# Substitutions in a nanobody against a Clostridium LuxR-family regulator

The target was a bacterial regulatory protein of the LuxR family, from Clostridium.

Target sequence: MKENKELFWDATIEDVKRGFTEDEDSYKCIICEEDFTKGRIYEIDNMLFDAKKATEIHIGKKHGSTLEYLLNMNTSFTGLTEVQRELLLLISSGLSDKDIAKKLGVANSTIRNHRYKLREKEKQARMFLAIMELLSNGTNK

Starting nanobody, numbered sequentially along the chain: EVQLVESGGGVVQPGGSLRLSCVASRIDYVLPLVAWYRQTPGNQRDWLATIFGSGLTIYADSVKGRFTVSRDNAKNTVYLQMNSLRPEDTALYYCRDVLNDYWGQGTLVTVSS

Computed backbone of the complex, before any changes:
Amino acid sequence: MKENKELFWDATIEDVKRGFTEDEDSYKCIICEEDFTKGRIYEIDNMLFDAKKATEIHIGKKHGSTLEYLLNMNTSFTGLTEVQRELLLLISSGLSDKDIAKKLGVANSTIRNHRYKLREKEKQARMFLAIMELLSNGTNK
Amino acid sequence: EVQLVESGGGVVQPGGSLRLSCVASRIDYVLPLVAWYRQTPGNQRDWLATIFGSGLTIYADSVKGRFTVSRDNAKNTVYLQMNSLRPEDTALYYCRDVLNDYWGQGTLVTVSS
């Protein structure tokens, strides 16, 4: 049974990163599904923007960032542990590993080990995606 | 081709206050995660504070309680309010878009005794 957020789950990785999809006539926010019609001019804070820029501004103002949205998703969707999610939040804040370790009260080696595990997770995800793409190309779905 | 632009630096006496501003060079660039750093001659840049798009803030222990980072999304501006300034706060202050690694040119703060 499909989730109610078909737009989000069917989006490409690039659309997830930027926070919106594009079709022939519009841009659509993948988080709240707000629609921005191509060819219309949008007024935001007494300034005029085209639809694409209006979509980008909407995401920033309404949702903060797509990274924050993804990190705050239920961990069953991202596969992150709570520790991994907290670490990614701290990494995204611009702290060095030394400062992260200090803030969490752990050894520097603990941070390096967590980064290693995150890299392994990323590799596994890439390999799984490649497998699924090859199967899709070689079979009728 | 996006640069961040800091402003609001200047000379202030110990105990004084300054408010720094960070904007993007392009009016249509929405600032995502912004961090403030400072640098004294001959030293690495020190992280001070970060503000997330959501408004969540994180501070270095050295400035917690004296510095406050905030954002005004309507003006697409991030601020660093610096209170109770000390001579050791004298430095070149930078803002950084952490996700895209864009930096400003820096704004000088001098706390003279």

None of these binders was made or assayed; all structures and binding effects are computed predictions.

## 1. G53Y+V98I

The binder's Gly53, in CDR2, made a backbone hydrogen bond to target Glu68, while its Val98, in CDR3, rested against target Ser93. Carrying G53Y+V98I, the binder was predicted to bind less well than the starting design, which remained the incumbent. No reliable pose emerged. Both substitutions added bulk, and either could have crowded the interface.

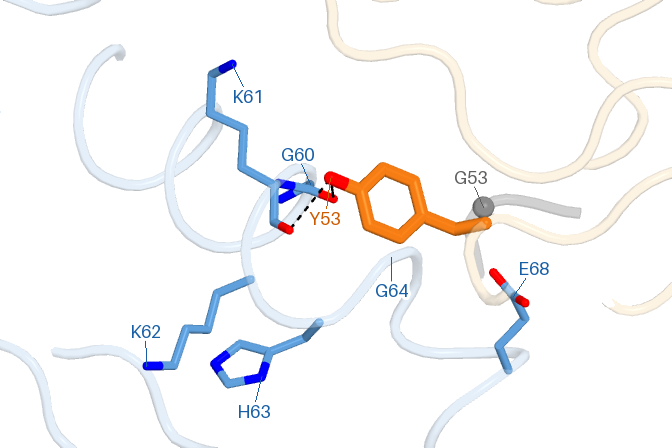
G53Y near target Gly60, Gly64 and Glu68, with the old side chain in gray, the new one in orange and target residues in blue. Throughout, dashed lines are the polar contacts of just the one model drawn; only those that persist from model to model count as bonds in the text.

## 2. F52S+L99D

Phe52 in the binder's CDR2 lay against target Glu68, Leu89 and Ser93, and Leu99 in CDR3 met target Leu67. With F52S+L99D present, the predicted hold on the target loosened greatly, and the complex could not be modelled with confidence. Trading two hydrophobic side chains for small polar ones probably sacrificed packing, though their separate costs are unknown.

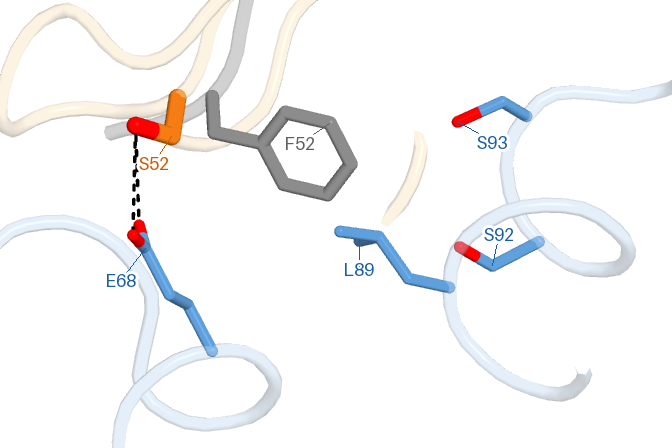
F52S with target Glu68, Leu89, Ser92 and Ser93.

## 3. G53A

This candidate added only a methyl group to the binder's Gly53, whose backbone bonded to target Glu68. The model indicated impaired binding for G53A and gave no dependable pose. The loop may have lacked room for a side chain, or needed a backbone conformation that glycine adopts most easily.

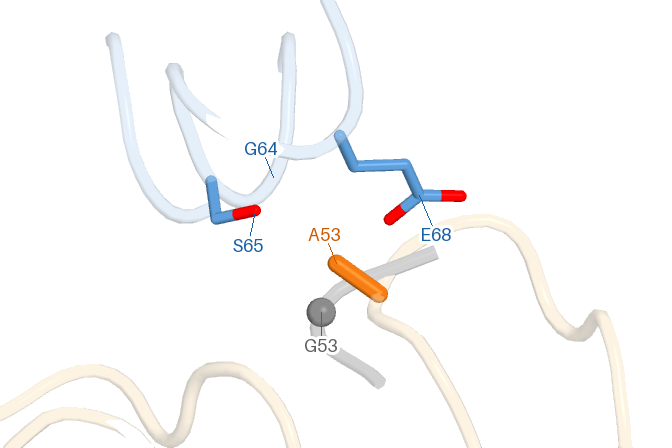
G53A beside target Gly64, Ser65 and Glu68.

## 4. L33I

The binder's Leu33, in CDR1, packed against Ser92 near the end of a target helix. The L33I variant showed greatly improved predicted binding and became the incumbent. Ile33 touched the same serine, so the contacts did not explain the gain. Branching closer to the backbone may have steadied this part of the binder.

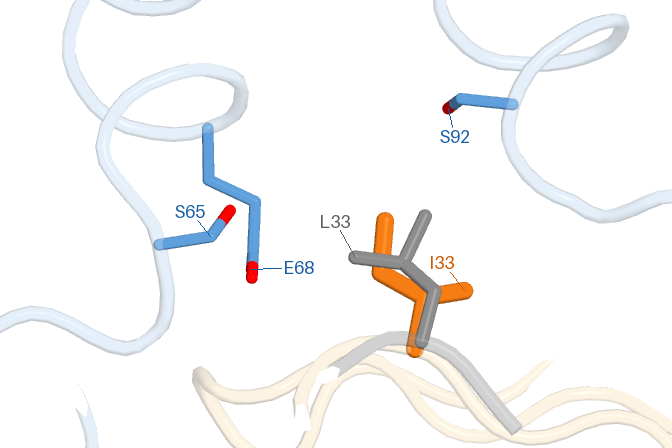
L33I with target Ser65, Glu68 and Ser92.

## 5. F52L

In the incumbent, the ring of Phe52 covered target Glu68, Leu89, Ser92 and Ser93. Carrying F52L, the binder was improved in predicted binding, and the substitution was kept. Leu52 retained the contacts with Glu68 and Leu89 but left both serines. Binder Leu99 now reached target Ser92, while binder Ile58 lost its packing on target Ser93. A smaller, still hydrophobic side chain perhaps let the surfaces settle together more comfortably.

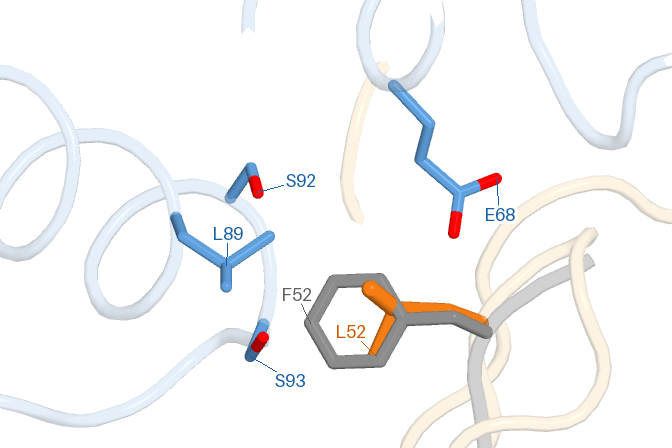
F52L against target Glu68, Leu89, Ser92 and Ser93.

## 6. V30Y+I33Y

Both positions lay in the binder's CDR1, Val30 against target Ile57 and Gly60, and Ile33 against target Ser92. With V30Y+I33Y present, the modelled grip stayed about the same, and the incumbent stood. Tyr30 kept Ile57, left Gly60 and hydrogen-bonded to target Asp45, while Tyr33 touched target Glu68 as well as Ser92. Elsewhere, binder Ile58 gained packing on target Lys103, and binder Leu99 came away from Ser92. There seemed to be room for both rings, though one substitution could have offset the other.

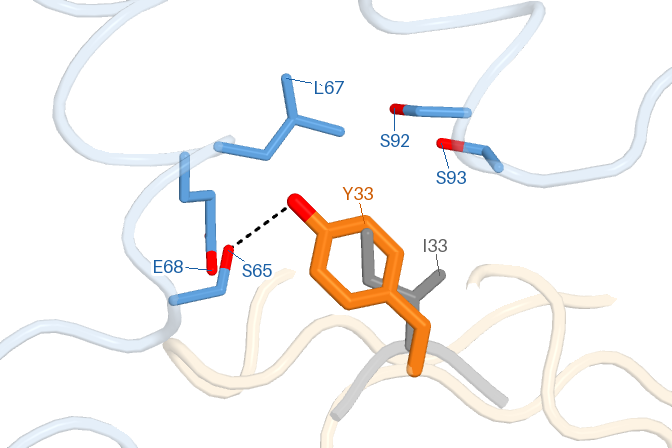
I33Y among target Ser65, Leu67, Glu68, Ser92 and Ser93.

## 7. I27V+I58V

Ile27 in the binder's CDR1 sat on Met47 of a target strand, whereas Ile58 in CDR2 only grazed target Leu90, Ser93 and Lys103. The model returned severely impaired binding for I27V+I58V, with no trustworthy pose. Each substitution removed just one carbon. The firmer contact with Met47 made position 27 a plausible suspect, but neither change was tried alone.

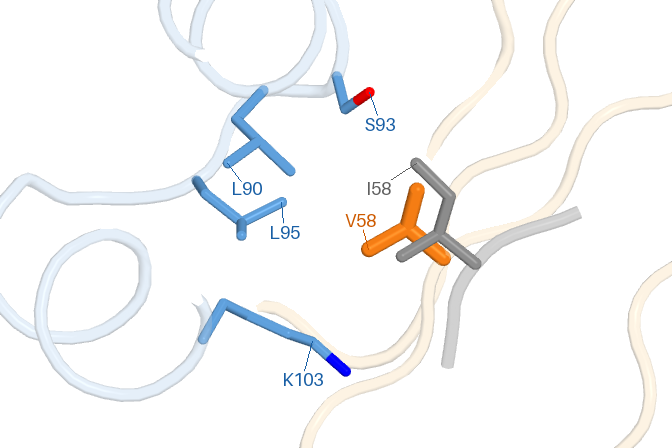
I58V near target Leu90, Ser93, Leu95 and Lys103.

## 8. I58L+V98T

The binder's Ile58 brushed target Leu90, Ser93 and Lys103, and its Val98 lay against target Ser92, Ser93 and Gly94, where the helix gave way to a loop. The I58L+V98T variant showed improved predicted binding and took over as incumbent.

Leu58 remained peripheral, lightly touching target Leu90, Ser93 and Leu95. Thr98 stayed against Gly94 and hydrogen-bonded to the backbone of Ser92. Binder Ile33 gained target Glu68, while binder Leu99 lost target Leu67 and Ser92. Threonine has nearly valine's shape, and its hydroxyl suits the exposed carbonyls at a helix end. That is an attractive explanation, but the gain belonged to the pair.

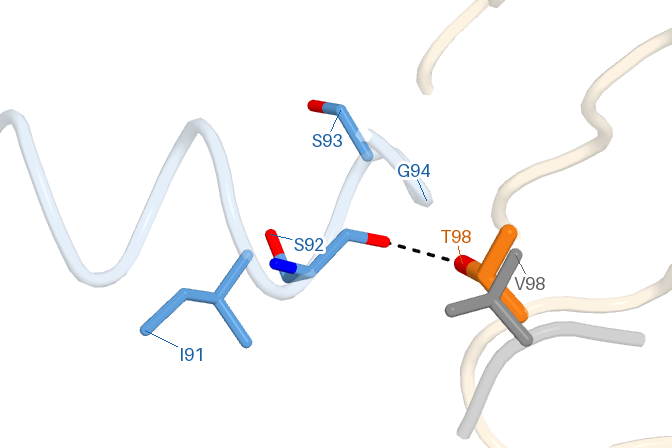
V98T beside target Ile91, Ser92, Ser93 and Gly94.

## 9. Y59F

Tyr59 in the binder's CDR2 made only glancing contact with target Lys103. Carrying Y59F, the binder was essentially unchanged in predicted binding, and the tyrosine stayed. Phe59 formed a backbone hydrogen bond to Lys103, while binder Leu52 lost its packing on target Leu89. The tyrosine hydroxyl apparently contributed little.

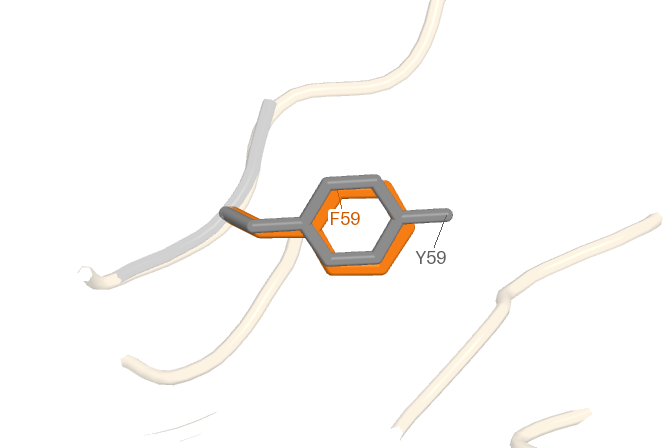
Y59F, with no target residue near enough to be drawn.

## 10. T98Q

The binder's Thr98 bonded to the backbone of target Ser92 and packed against target Gly94. With T98Q present, the computed hold loosened sharply. Gln98 rested on target Ser93 and made neither of those contacts, and the binder's framework Tyr37 lost its hydrogen bond to the Gly94 backbone. Polarity alone was apparently insufficient, and the longer side chain probably pushed the surfaces out of register.

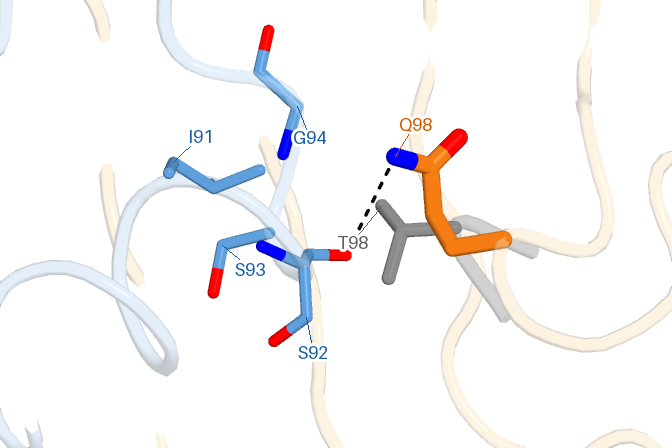
T98Q with target Ile91, Ser92, Ser93 and Gly94.

## 11. T50L

Thr50 in the binder's CDR2 both packed against target Ser93 and hydrogen-bonded to its backbone. The model gave heavily impaired binding for T50L and could not place the binder confidently. Leucine removed the hydroxyl and added bulk, and either may have been costly so close to the target's main chain.

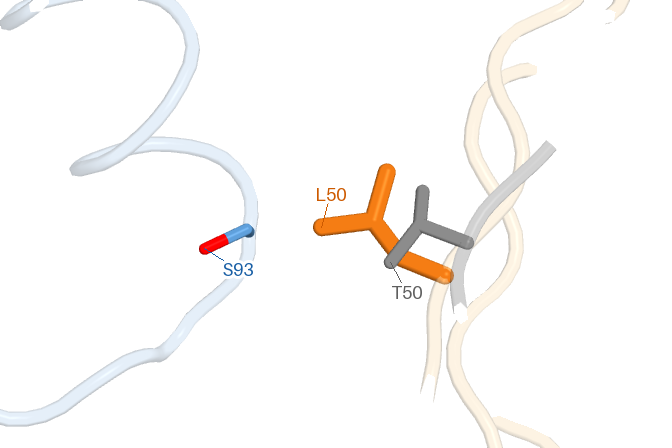
T50L next to target Ser93.

## 12. T98L

This candidate put a larger, nonpolar residue in place of the binder's Thr98, which met target Gly94 and the Ser92 backbone. The T98L variant showed greatly reduced predicted binding, without a convincing pose. Valine had been accommodated here with no hydroxyl, so size and shape were probably much of the problem, as with glutamine.

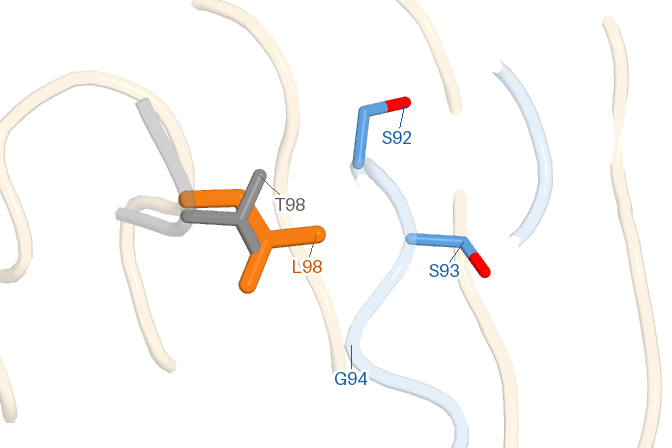
T98L beside target Ser92, Ser93 and Gly94.

## 13. G53I

The binder's Gly53 still made its backbone hydrogen bond to target Glu68. Carrying G53I, the binder fell far below the incumbent in predicted binding. Ile53 preserved that bond and even added packing on target Gly64, although binder Ile33 lost Glu68. Together with the alanine and tyrosine candidates, this suggested that a side chain here strained or displaced the loop, whatever it touched.

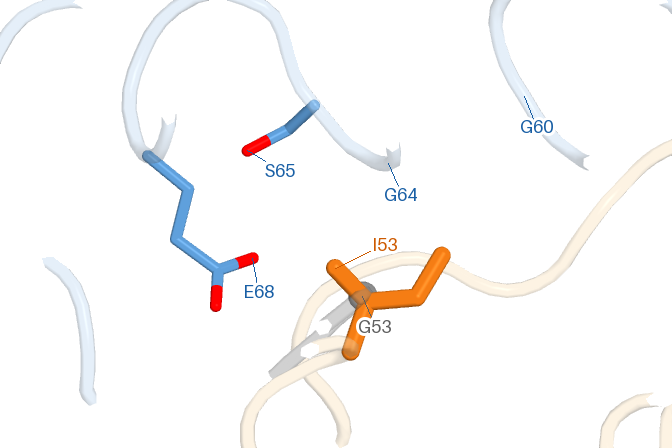
G53I near target Gly60, Gly64, Ser65 and Glu68.

## 14. V30G

The binder's Val30 sat against Ile57 and Gly60 on a target helix. With V30G present, the predicted hold loosened. Gly30 made no persistent contact with the target. The cost probably came from uncovering that nonpolar patch, and perhaps from a more flexible CDR1.

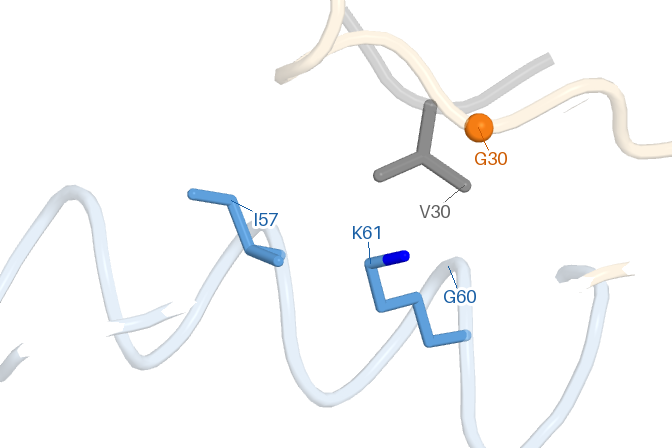
V30G opposite target Ile57, Gly60 and Lys61.

## 15. V30I

Here the binder's Val30, against target Ile57 and Gly60, was lengthened by one carbon. The model reported essentially unaltered binding for V30I, and valine was retained. Ile30 covered the same two residues, while binder Trp47 gained target Lys103 and binder Leu52 lost target Leu89. Valine seemed already large enough for this patch.

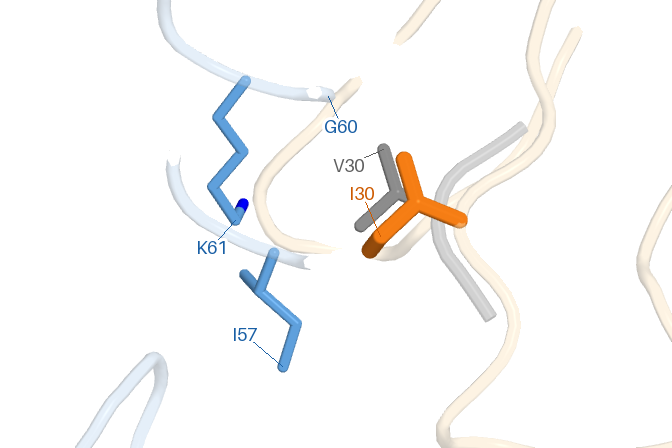
V30I against target Ile57, Gly60 and Lys61.

## The final design and what the target wants

The best design was candidate 8, carrying L33I+F52L+I58L+V98T. It had a confidently modelled interface and far better predicted binding than the starting nanobody.

Final sequence: EVQLVESGGGVVQPGGSLRLSCVASRIDYVLPIVAWYRQTPGNQRDWLATILGSGLTLYADSVKGRFTVSRDNAKNTVYLQMNSLRPEDTALYYCRDTLNDYWGQGTLVTVSS

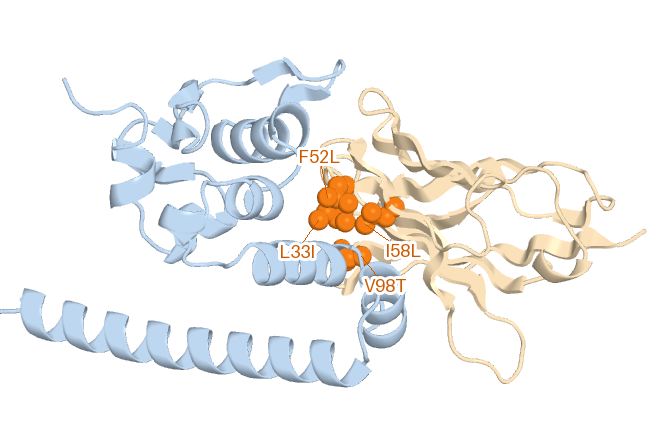
The final complex, with the target in pale blue, the binder in pale orange and the side chains that differ from the start as orange spheres.

The predictions favored a close fit to the target's backbone from Ser92 to Gly94, which was hydrogen-bonded by the binder's Thr98, Thr50 and Tyr37. Positions 50 and 98 suited compact threonines; leucine at either, or glutamine at 98, was heavily penalized.

Around target Glu68, they favored glycine at binder position 53, bonding alongside Ser54, and medium-sized hydrophobic neighbors. Isoleucine was preferred to leucine at 33, and leucine to phenylalanine at 52, which also covered target Leu89. Binder position 30 needed a side chain to cover target Ile57, with no predicted benefit from going beyond valine.

The binder's Ile27 on target Met47, its Asp28 salt bridge to target Lys53, and its Trp47 against target Leu95 and Asp99 completed the interface, though none was varied alone. The predictions argued against any side chain at binder position 53, against shortening 27 and 58 together, and against making 52 and 99 both polar. Added contacts did not by themselves improve predicted binding; the gains came from conservative changes of shape and polarity.